# A nanobody against a KTSC domain-containing protein

The target is a KTSC domain-containing protein from Alteribacter: MLNQPVKQTYYKVHKVTNSIEQKTVEHERTLTMDQNEIQTAHRSFKFKDVFDISYRPLQEEEGLLYLHTSKGVYSYMVKDDPAPFIDAFKKLDRQES

The starting binder is a nanobody (VHH) of 117 residues: QVQLVESGGGLVQPGGSLRLSCAASRSFSIFTVLGWYRQAPGKERESVASHITGLPPVYADSVKGRFTISRDNAKNTVYLQMNSLKPEDTAVYYCTTEDVLLDEESWGQGTQVTVSS

Predicted structure:
Amino acid sequence: MLNQPVKQTYYKVHKVTNSIEQKTVEHERTLTMDQNEIQTAHRSFKFKDVFDISYRPLQEEEGLLYLHTSKGVYSYMVKDDPAPFIDAFKKLDRQES
Amino acid sequence: QVQLVESGGGLVQPGGSLRLSCAASRSFSIFTVLGWYRQAPGKERESVASHITGLPPVYADSVKGRFTISRDNAKNTVYLQMNSLKPEDTAVYYCTTEDVLLDEESWGQGTQVTVSS
């Protein structure tokens, strides 16, 4: 059981293109988890609909965090260690099973 | 653009097994998310299994222990082994690939699985 929501910072990257140039813009966002849901900037997942959370390191500080859900796999670029977030999910998942 | 062709569906009795295949027109990378989804009549499409290179596969609770996703990289093919099939597994099954770096997603046309006595 979590006394407070657990948070994980992620980054949304997109290209901005005009007639002269193309550039990359990063927006900082937050995943928030409690016993009922995992929320992102754009959507919310009921906790029971998230089957697992996994992580692929890419560079020293960067990696891809994956939410495996009933609606599919959602990926999030992270720039810090997501172990605390994943560990919190595992603890809650064990309590819910 | 990746083209995906599913095969291996059919009619099977409860308790039976089927193996679905999905042939892809392009090889898979570490950024490729392989997926199987299903849609039963009158229901929303749902994720059944997913696999990312180098990570453990993940399954929906309803199929865990009965279904296994696997791949043959030399043939650009992903499989779904379905064991101990139940009537509630009846659906059209879709293979998907998503490349998270290229922001590309591809879907097959689907293959019907019917579990009925």
């Amino acid at each position: 059981m979590l006394n407070q929501p657990v948070k994980q910072t992620y980054y949304k990257v997109h290209k901005v293109t005009n007639s002269i140039e193309q550039k990359t813009v990063e927006h900082e966002r937050t995943l928030t988890m409690d016993q009922n849901e995992i929320q992102t900037a754009h959507r919310s997942f009921k906790f029971k609909d998230v089957f697992d959370i996994s992580y692929r390191p890419l560079q020293e500080e960067e990696g891809l965090l994956y939410l495996h859900t009933s609606k599919g796999v959602y990926s999030y670029m992270v720039k810090d260690d997501p172990a605390p977030f994943i560990d919190a999910f595992k603890k809650l998942d064990r309590q819910e099973s | 653009q990746v083209q995906l062709v599913e095969s291996g569906g059919g009619l099977v009795q409860p308790g039976g097994s089927l193996r679905l295949s999905c042939a892809a027109s392009r090889s898979f990378s570490i950024f490729t998310v392989l997926g199987w989804y299903r849609q039963a009549p009158g229901k929303e499409r749902e994720s059944v299994a997913s696999h990312i290179t180098g990570l453990p596969p993940v399954y929906a609770d309803s199929v865990k222990g009965r279904f296994t996703i696997s791949r043959d990289n030399a043939k650009n093919t992903v499989y779904l082994q379905m064991n101990s099939l139940k009537p509630e597994d009846t659906a059209v099954y879709y293979c998907t690939t998503e490349d998270v770096l290229l922001d590309e997603e591809s879907w097959g046309q689907g293959t019907q699985v019917t579990v009925s006595s």

The site lies mainly on the target's β-strands. It offers the hydrophobic side chains of L58, L64 and V73, the rings of F51, Y66 and H68, the charged D52 and R56, and a loop running from S70 to G72. The nanobody meets it with all three CDRs and part of its framework. Positions are numbered sequentially along each chain, without an antibody numbering scheme.

All structures here are computed, and each effect comes from comparing modelled interfaces, with nothing measured. Every variant is built on the running best and judged against it.

## CDR2 and the target's strands

The first variant changes G to L at position 54 of the binder, where glycine only grazes the target's R56. Predicted affinity falls sharply. The leucine variant has no reliable modelled pose, so its contacts are unknown. Glycine allows backbone angles that other residues adopt with difficulty, and the loop may depend on that freedom.

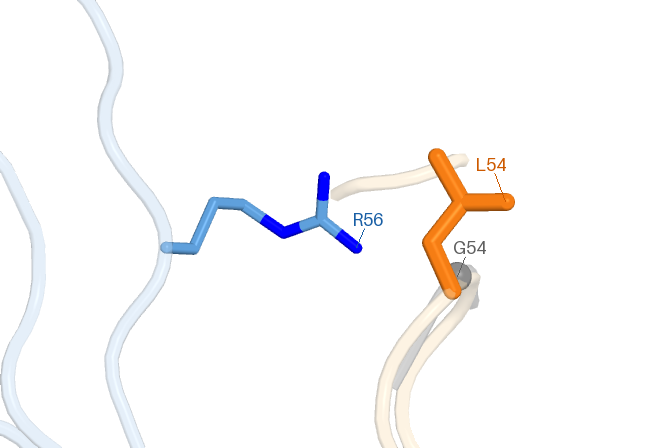
G to L at position 54 beside target R56, with the old side chain in gray, the new one in orange and the target's residues in blue. Each close-up shows one of several predicted models, with close polar atoms joined by dashes; the text counts only contacts that most of the models share.

The same glycine, with its faint contact to R56, is next changed from G to W. This mutation is expected to reduce affinity. The indole packs against target R56, L58 and L64, but the binder shifts: framework residues Y37 and S47 leave target G72 and S70 for K71. The new packing may repay only part of the cost of replacing glycine.

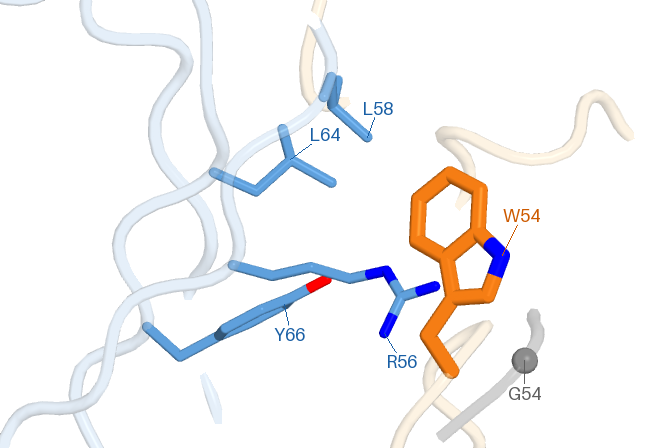
G to W at position 54, with target R56, L58, L64 and Y66.

Farther along CDR2, V58 rests against the target's D52 and H68. With V to T at position 58, computed binding goes down steeply, and no dependable pose emerges. Threonine has nearly the shape of valine but trades a methyl for a hydroxyl, which suggests that this spot needs a nonpolar surface.

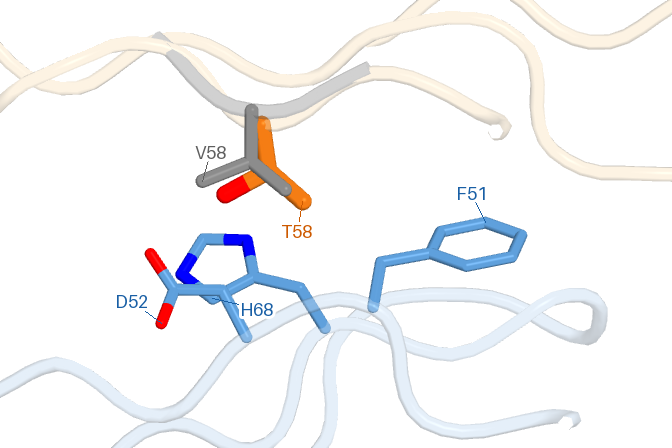
V to T at position 58, with target F51, D52 and H68.

Another variant replaces that valine, the partner of D52 and H68, by changing V to P at position 58. Predicted affinity drops far below the running best, again without a trustworthy pose. Proline is nonpolar, but it constrains the backbone and lacks an amide hydrogen. The position probably needs valine's shape and backbone geometry as well as its hydrophobicity.

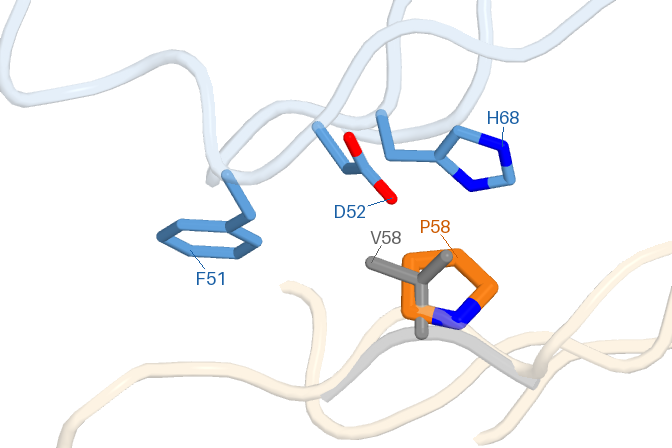
V to P at position 58, with target F51, D52 and H68.

The binder's I52 lies against the ring of target Y66. Changing I to Q at position 52 is expected to reduce affinity greatly. The complex cannot be placed with confidence, and a likely reason is that a flexible, polar amide is a poor substitute for a compact hydrocarbon on an aromatic surface.

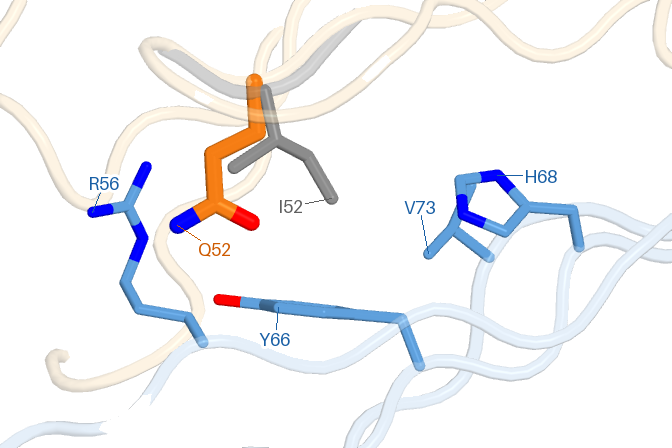
I to Q at position 52, with target R56, Y66, H68 and V73.

## CDR1 and the target's leucines

In CDR1, F31 covers the target's L58 and L64. After F to I at position 31, computed binding goes down by a wide margin, and the pose is uncertain. Isoleucine is still hydrophobic, but it is shorter and branches near the backbone, so it may be unable to span both leucines. The starting design remains the running best.

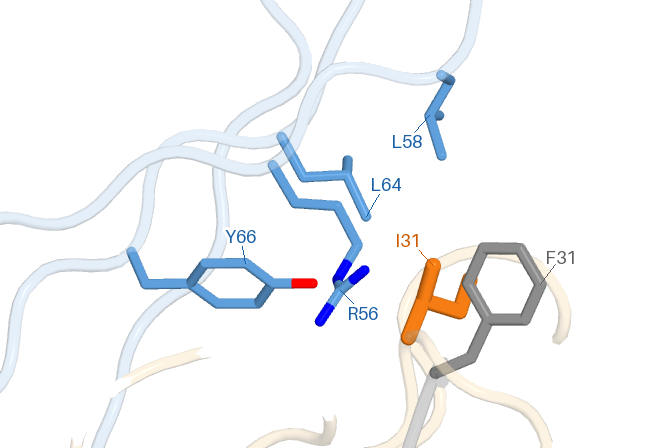
F to I at position 31, with target R56, L58, L64 and Y66.

## The rim of the interface

The next mutation is D to N at position 103, a CDR3 residue with no persistent target contact. Predicted affinity rises, and this variant becomes the running best. Asparagine makes no lasting contact either, so the contacts do not explain the gain. Removing a negative charge might alter the loop's conformation or its electrostatics.

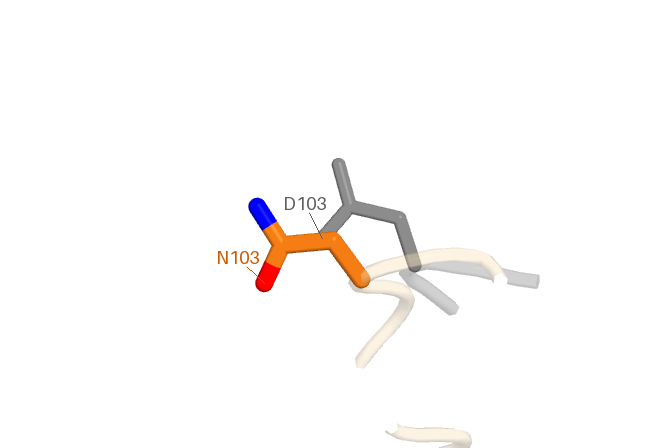
D to N at position 103, with no target residue close enough to be drawn.

The binder's T53 makes a backbone hydrogen bond with target R56. With T to W at position 53, computed binding stays about level, and the mutation is not kept. The bond survives while the pose shifts. Binder F31 gains target R56, S47 moves from S70 to K71, and S50 replaces Y37 against G72. These exchanges apparently balance, and the indole adds no packing of its own.

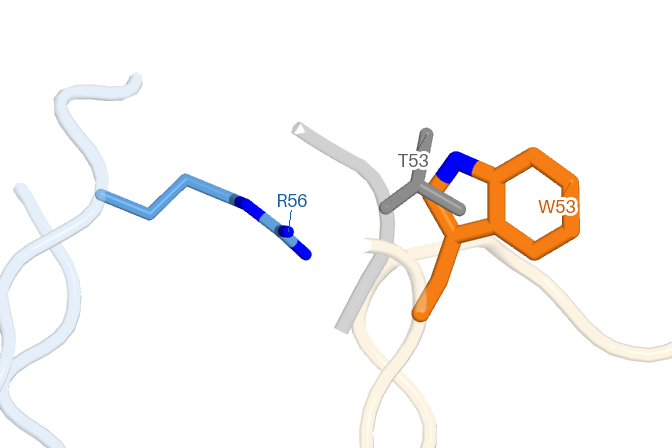
T to W at position 53, with target R56.

## The hydrophobic patch under CDR1 and CDR3

F to R at position 31 replaces the ring that lies over target L58 and L64. A large fall in predicted affinity follows. Arginine keeps L64, which binder L101 now also touches, but loses L58. Taken with the isoleucine variant, this suggests that the leucine pair favors a broad, flat, uncharged partner.

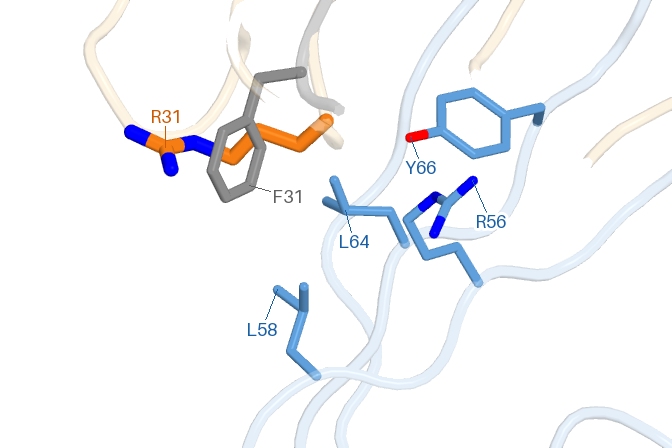
F to R at position 31, with target R56, L58, L64 and Y66.

In the running best, V100 of CDR3 only brushes the target's L64, Y66 and S75. The mutation V to I at position 100 is expected to enhance affinity, and it is carried forward alongside N103. Isoleucine packs against Y66 and S75. Its extra carbon probably closes a small gap while preserving valine's branched, nonpolar character.

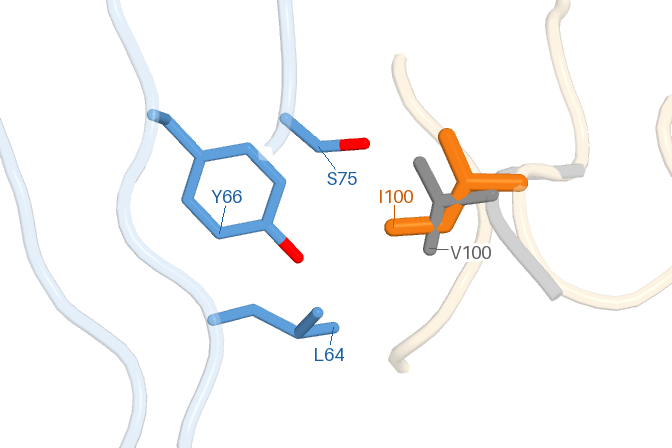
V to I at position 100, with target L64, Y66 and S75.

## The CDR2 turn beside R56

G to R at position 54 puts a long, charged side chain where glycine lightly touches target R56. Computed binding goes down heavily, and no credible pose is found. Repulsion between the arginines could contribute, but uncharged leucine and tryptophan also lose ground here. The shared cause is more likely the loss of glycine's small size or flexibility.

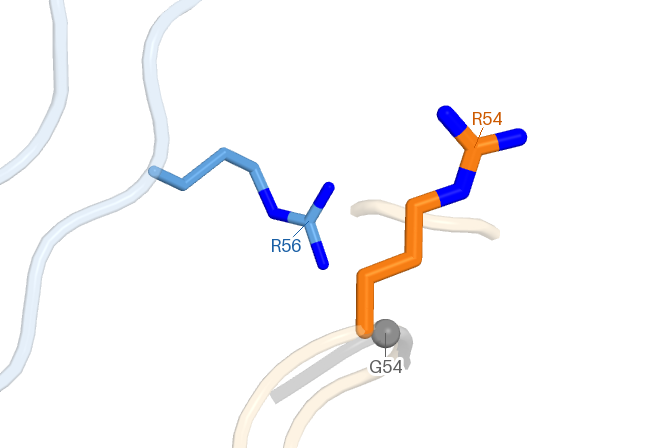
G to R at position 54, with target R56.

Next door, T to S at position 53 trims the residue that hydrogen-bonds to target R56 through the backbone. Predicted affinity is essentially unchanged, and threonine stays. The bond persists, although binder I100 loses its packing on target S75. Since serine and tryptophan both serve, the main chain appears to do the work at this position.

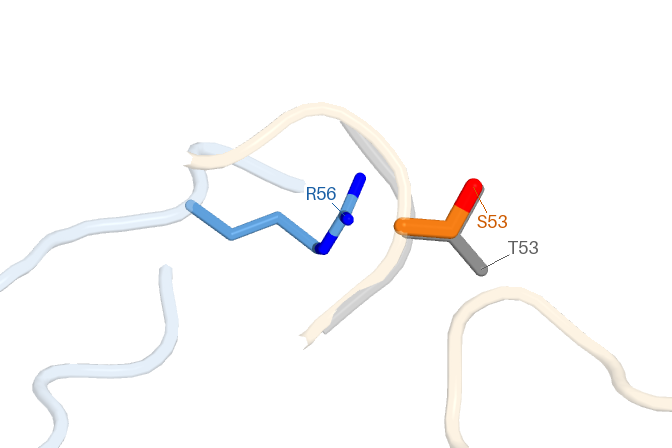
T to S at position 53, with target R56.

## The face around Y66 and H68

The binder's S50 forms a hydrogen bond to target H68. Mutating S to Y at position 50 is expected to reduce affinity severely. Tyrosine retains a bond to H68 and packs on G72 and V73, while binder I52 and I100 gain target V73 and Y76. In the framework, Y37 trades G72 for a bond to the K71 backbone, and S47 loses S70. The added contacts do not account for the decline, though the ring may be too bulky for the surfaces to seat well.

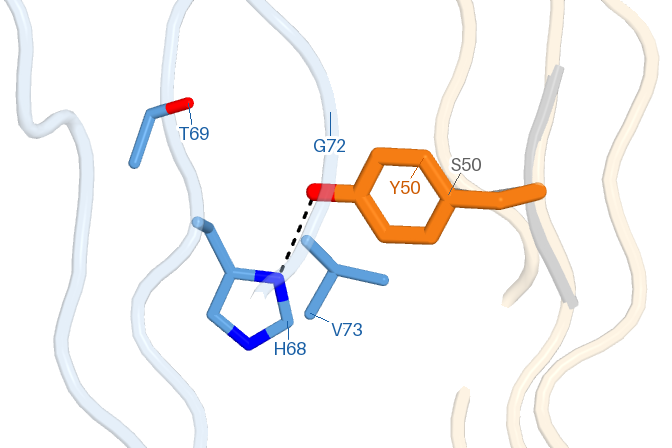
S to Y at position 50, with target H68, T69, G72 and V73.

I to Y at position 52 substitutes an aromatic ring for the isoleucine that packs on target Y66. Predicted affinity falls a long way, and the model settles on no reliable pose. Tyrosine and glutamine both reach farther than isoleucine and end in polar groups, so the space probably suits a compact aliphatic residue.

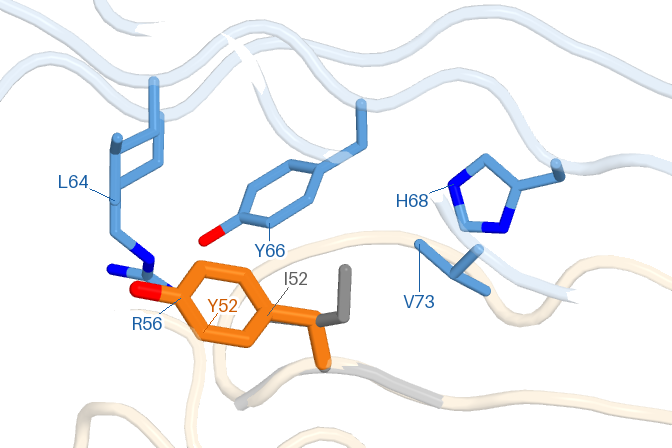
I to Y at position 52, with target R56, L64, Y66, H68 and V73.

Target Y66 also contacts the binder's L55. With L to W at position 55, computed binding goes up, and the variant becomes the running best. Tryptophan hydrogen-bonds to target S54 and packs across S54, Y55, R56, Y66 and H68. The pose shifts, bringing binder I30 into a backbone hydrogen bond with R56 and F31 against that same arginine. Binder S47 leaves S70 to bond with the K71 backbone, and Y37 releases G72. The indole probably suits this surface because it combines a wide face with a hydrogen-bond donor.

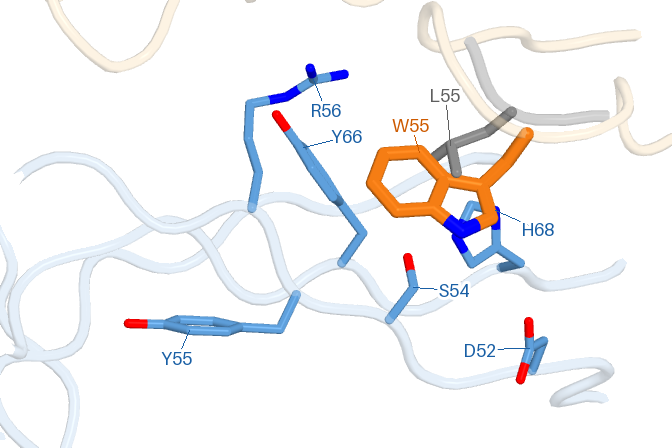
L to W at position 55, with target D52, S54, Y55, R56, Y66 and H68.

## CDR3 and the strand at V13

In this running best, binder N103 just reaches target V13. Changing N to V at position 103 leaves predicted affinity about where it was, so asparagine is retained. Valine packs on V13, H14 and K15, and binder L102 gains a backbone hydrogen bond to K15. These peripheral contacts may be too exposed to add much.

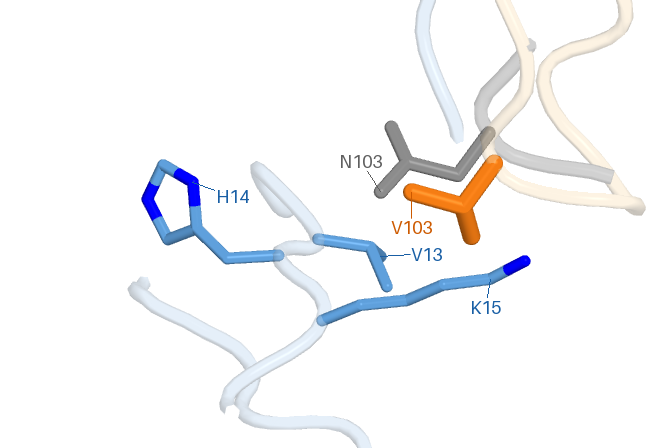
N to V at position 103, with target V13, H14 and K15.

## What the target asks of a binder

The best design overall carries D to N at position 103, V to I at position 100 and L to W at position 55. Its interface is modelled with confidence, and its predicted affinity is far above that of the start.

Its sequence is: QVQLVESGGGLVQPGGSLRLSCAASRSFSIFTVLGWYRQAPGKERESVASHITGWPPVYADSVKGRFTISRDNAKNTVYLQMNSLKPEDTAVYYCTTEDILLNEESWGQGTQVTVSS

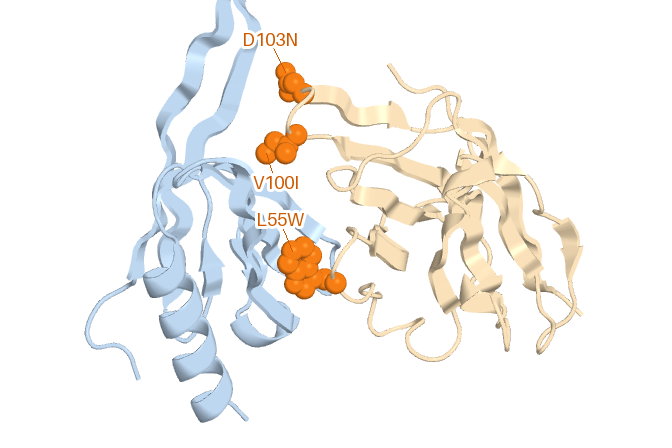
The final complex, with the target in pale blue, the binder in pale orange and the side chains that differ from the start as orange spheres.

The predictions favor a closely fitted, mostly nonpolar surface laid across the target's strands. Binder position 55 does well with tryptophan, which covers target S54 to R56, Y66 and H68. Position 31 favors phenylalanine, here against R56 and L58. Branched aliphatic residues suit the remaining packing sites: I52 on target Y66 and V73, V58 on F51, H68, T69 and G72, and I100 on L64, S75 and Y76.

Position 54 is best left as glycine and position 50 as a small serine. Position 53 accepts small or large side chains while its backbone bond to R56 holds. At position 103, neutral asparagine is preferred to aspartate, and valine does about as well. Binder D61 ends up near the like-charged target D49, a pairing that no variant tests.

The predictions argue against polar replacements at positions 31, 52 and 58, a shorter branched residue at 31, proline at 58, and bulk at 50, 52 or 54. Extra contacts alone are a poor guide, since they accompany gains, losses and ties in computed binding. Added size is favored where it appears to fill available space, as at positions 55 and 100.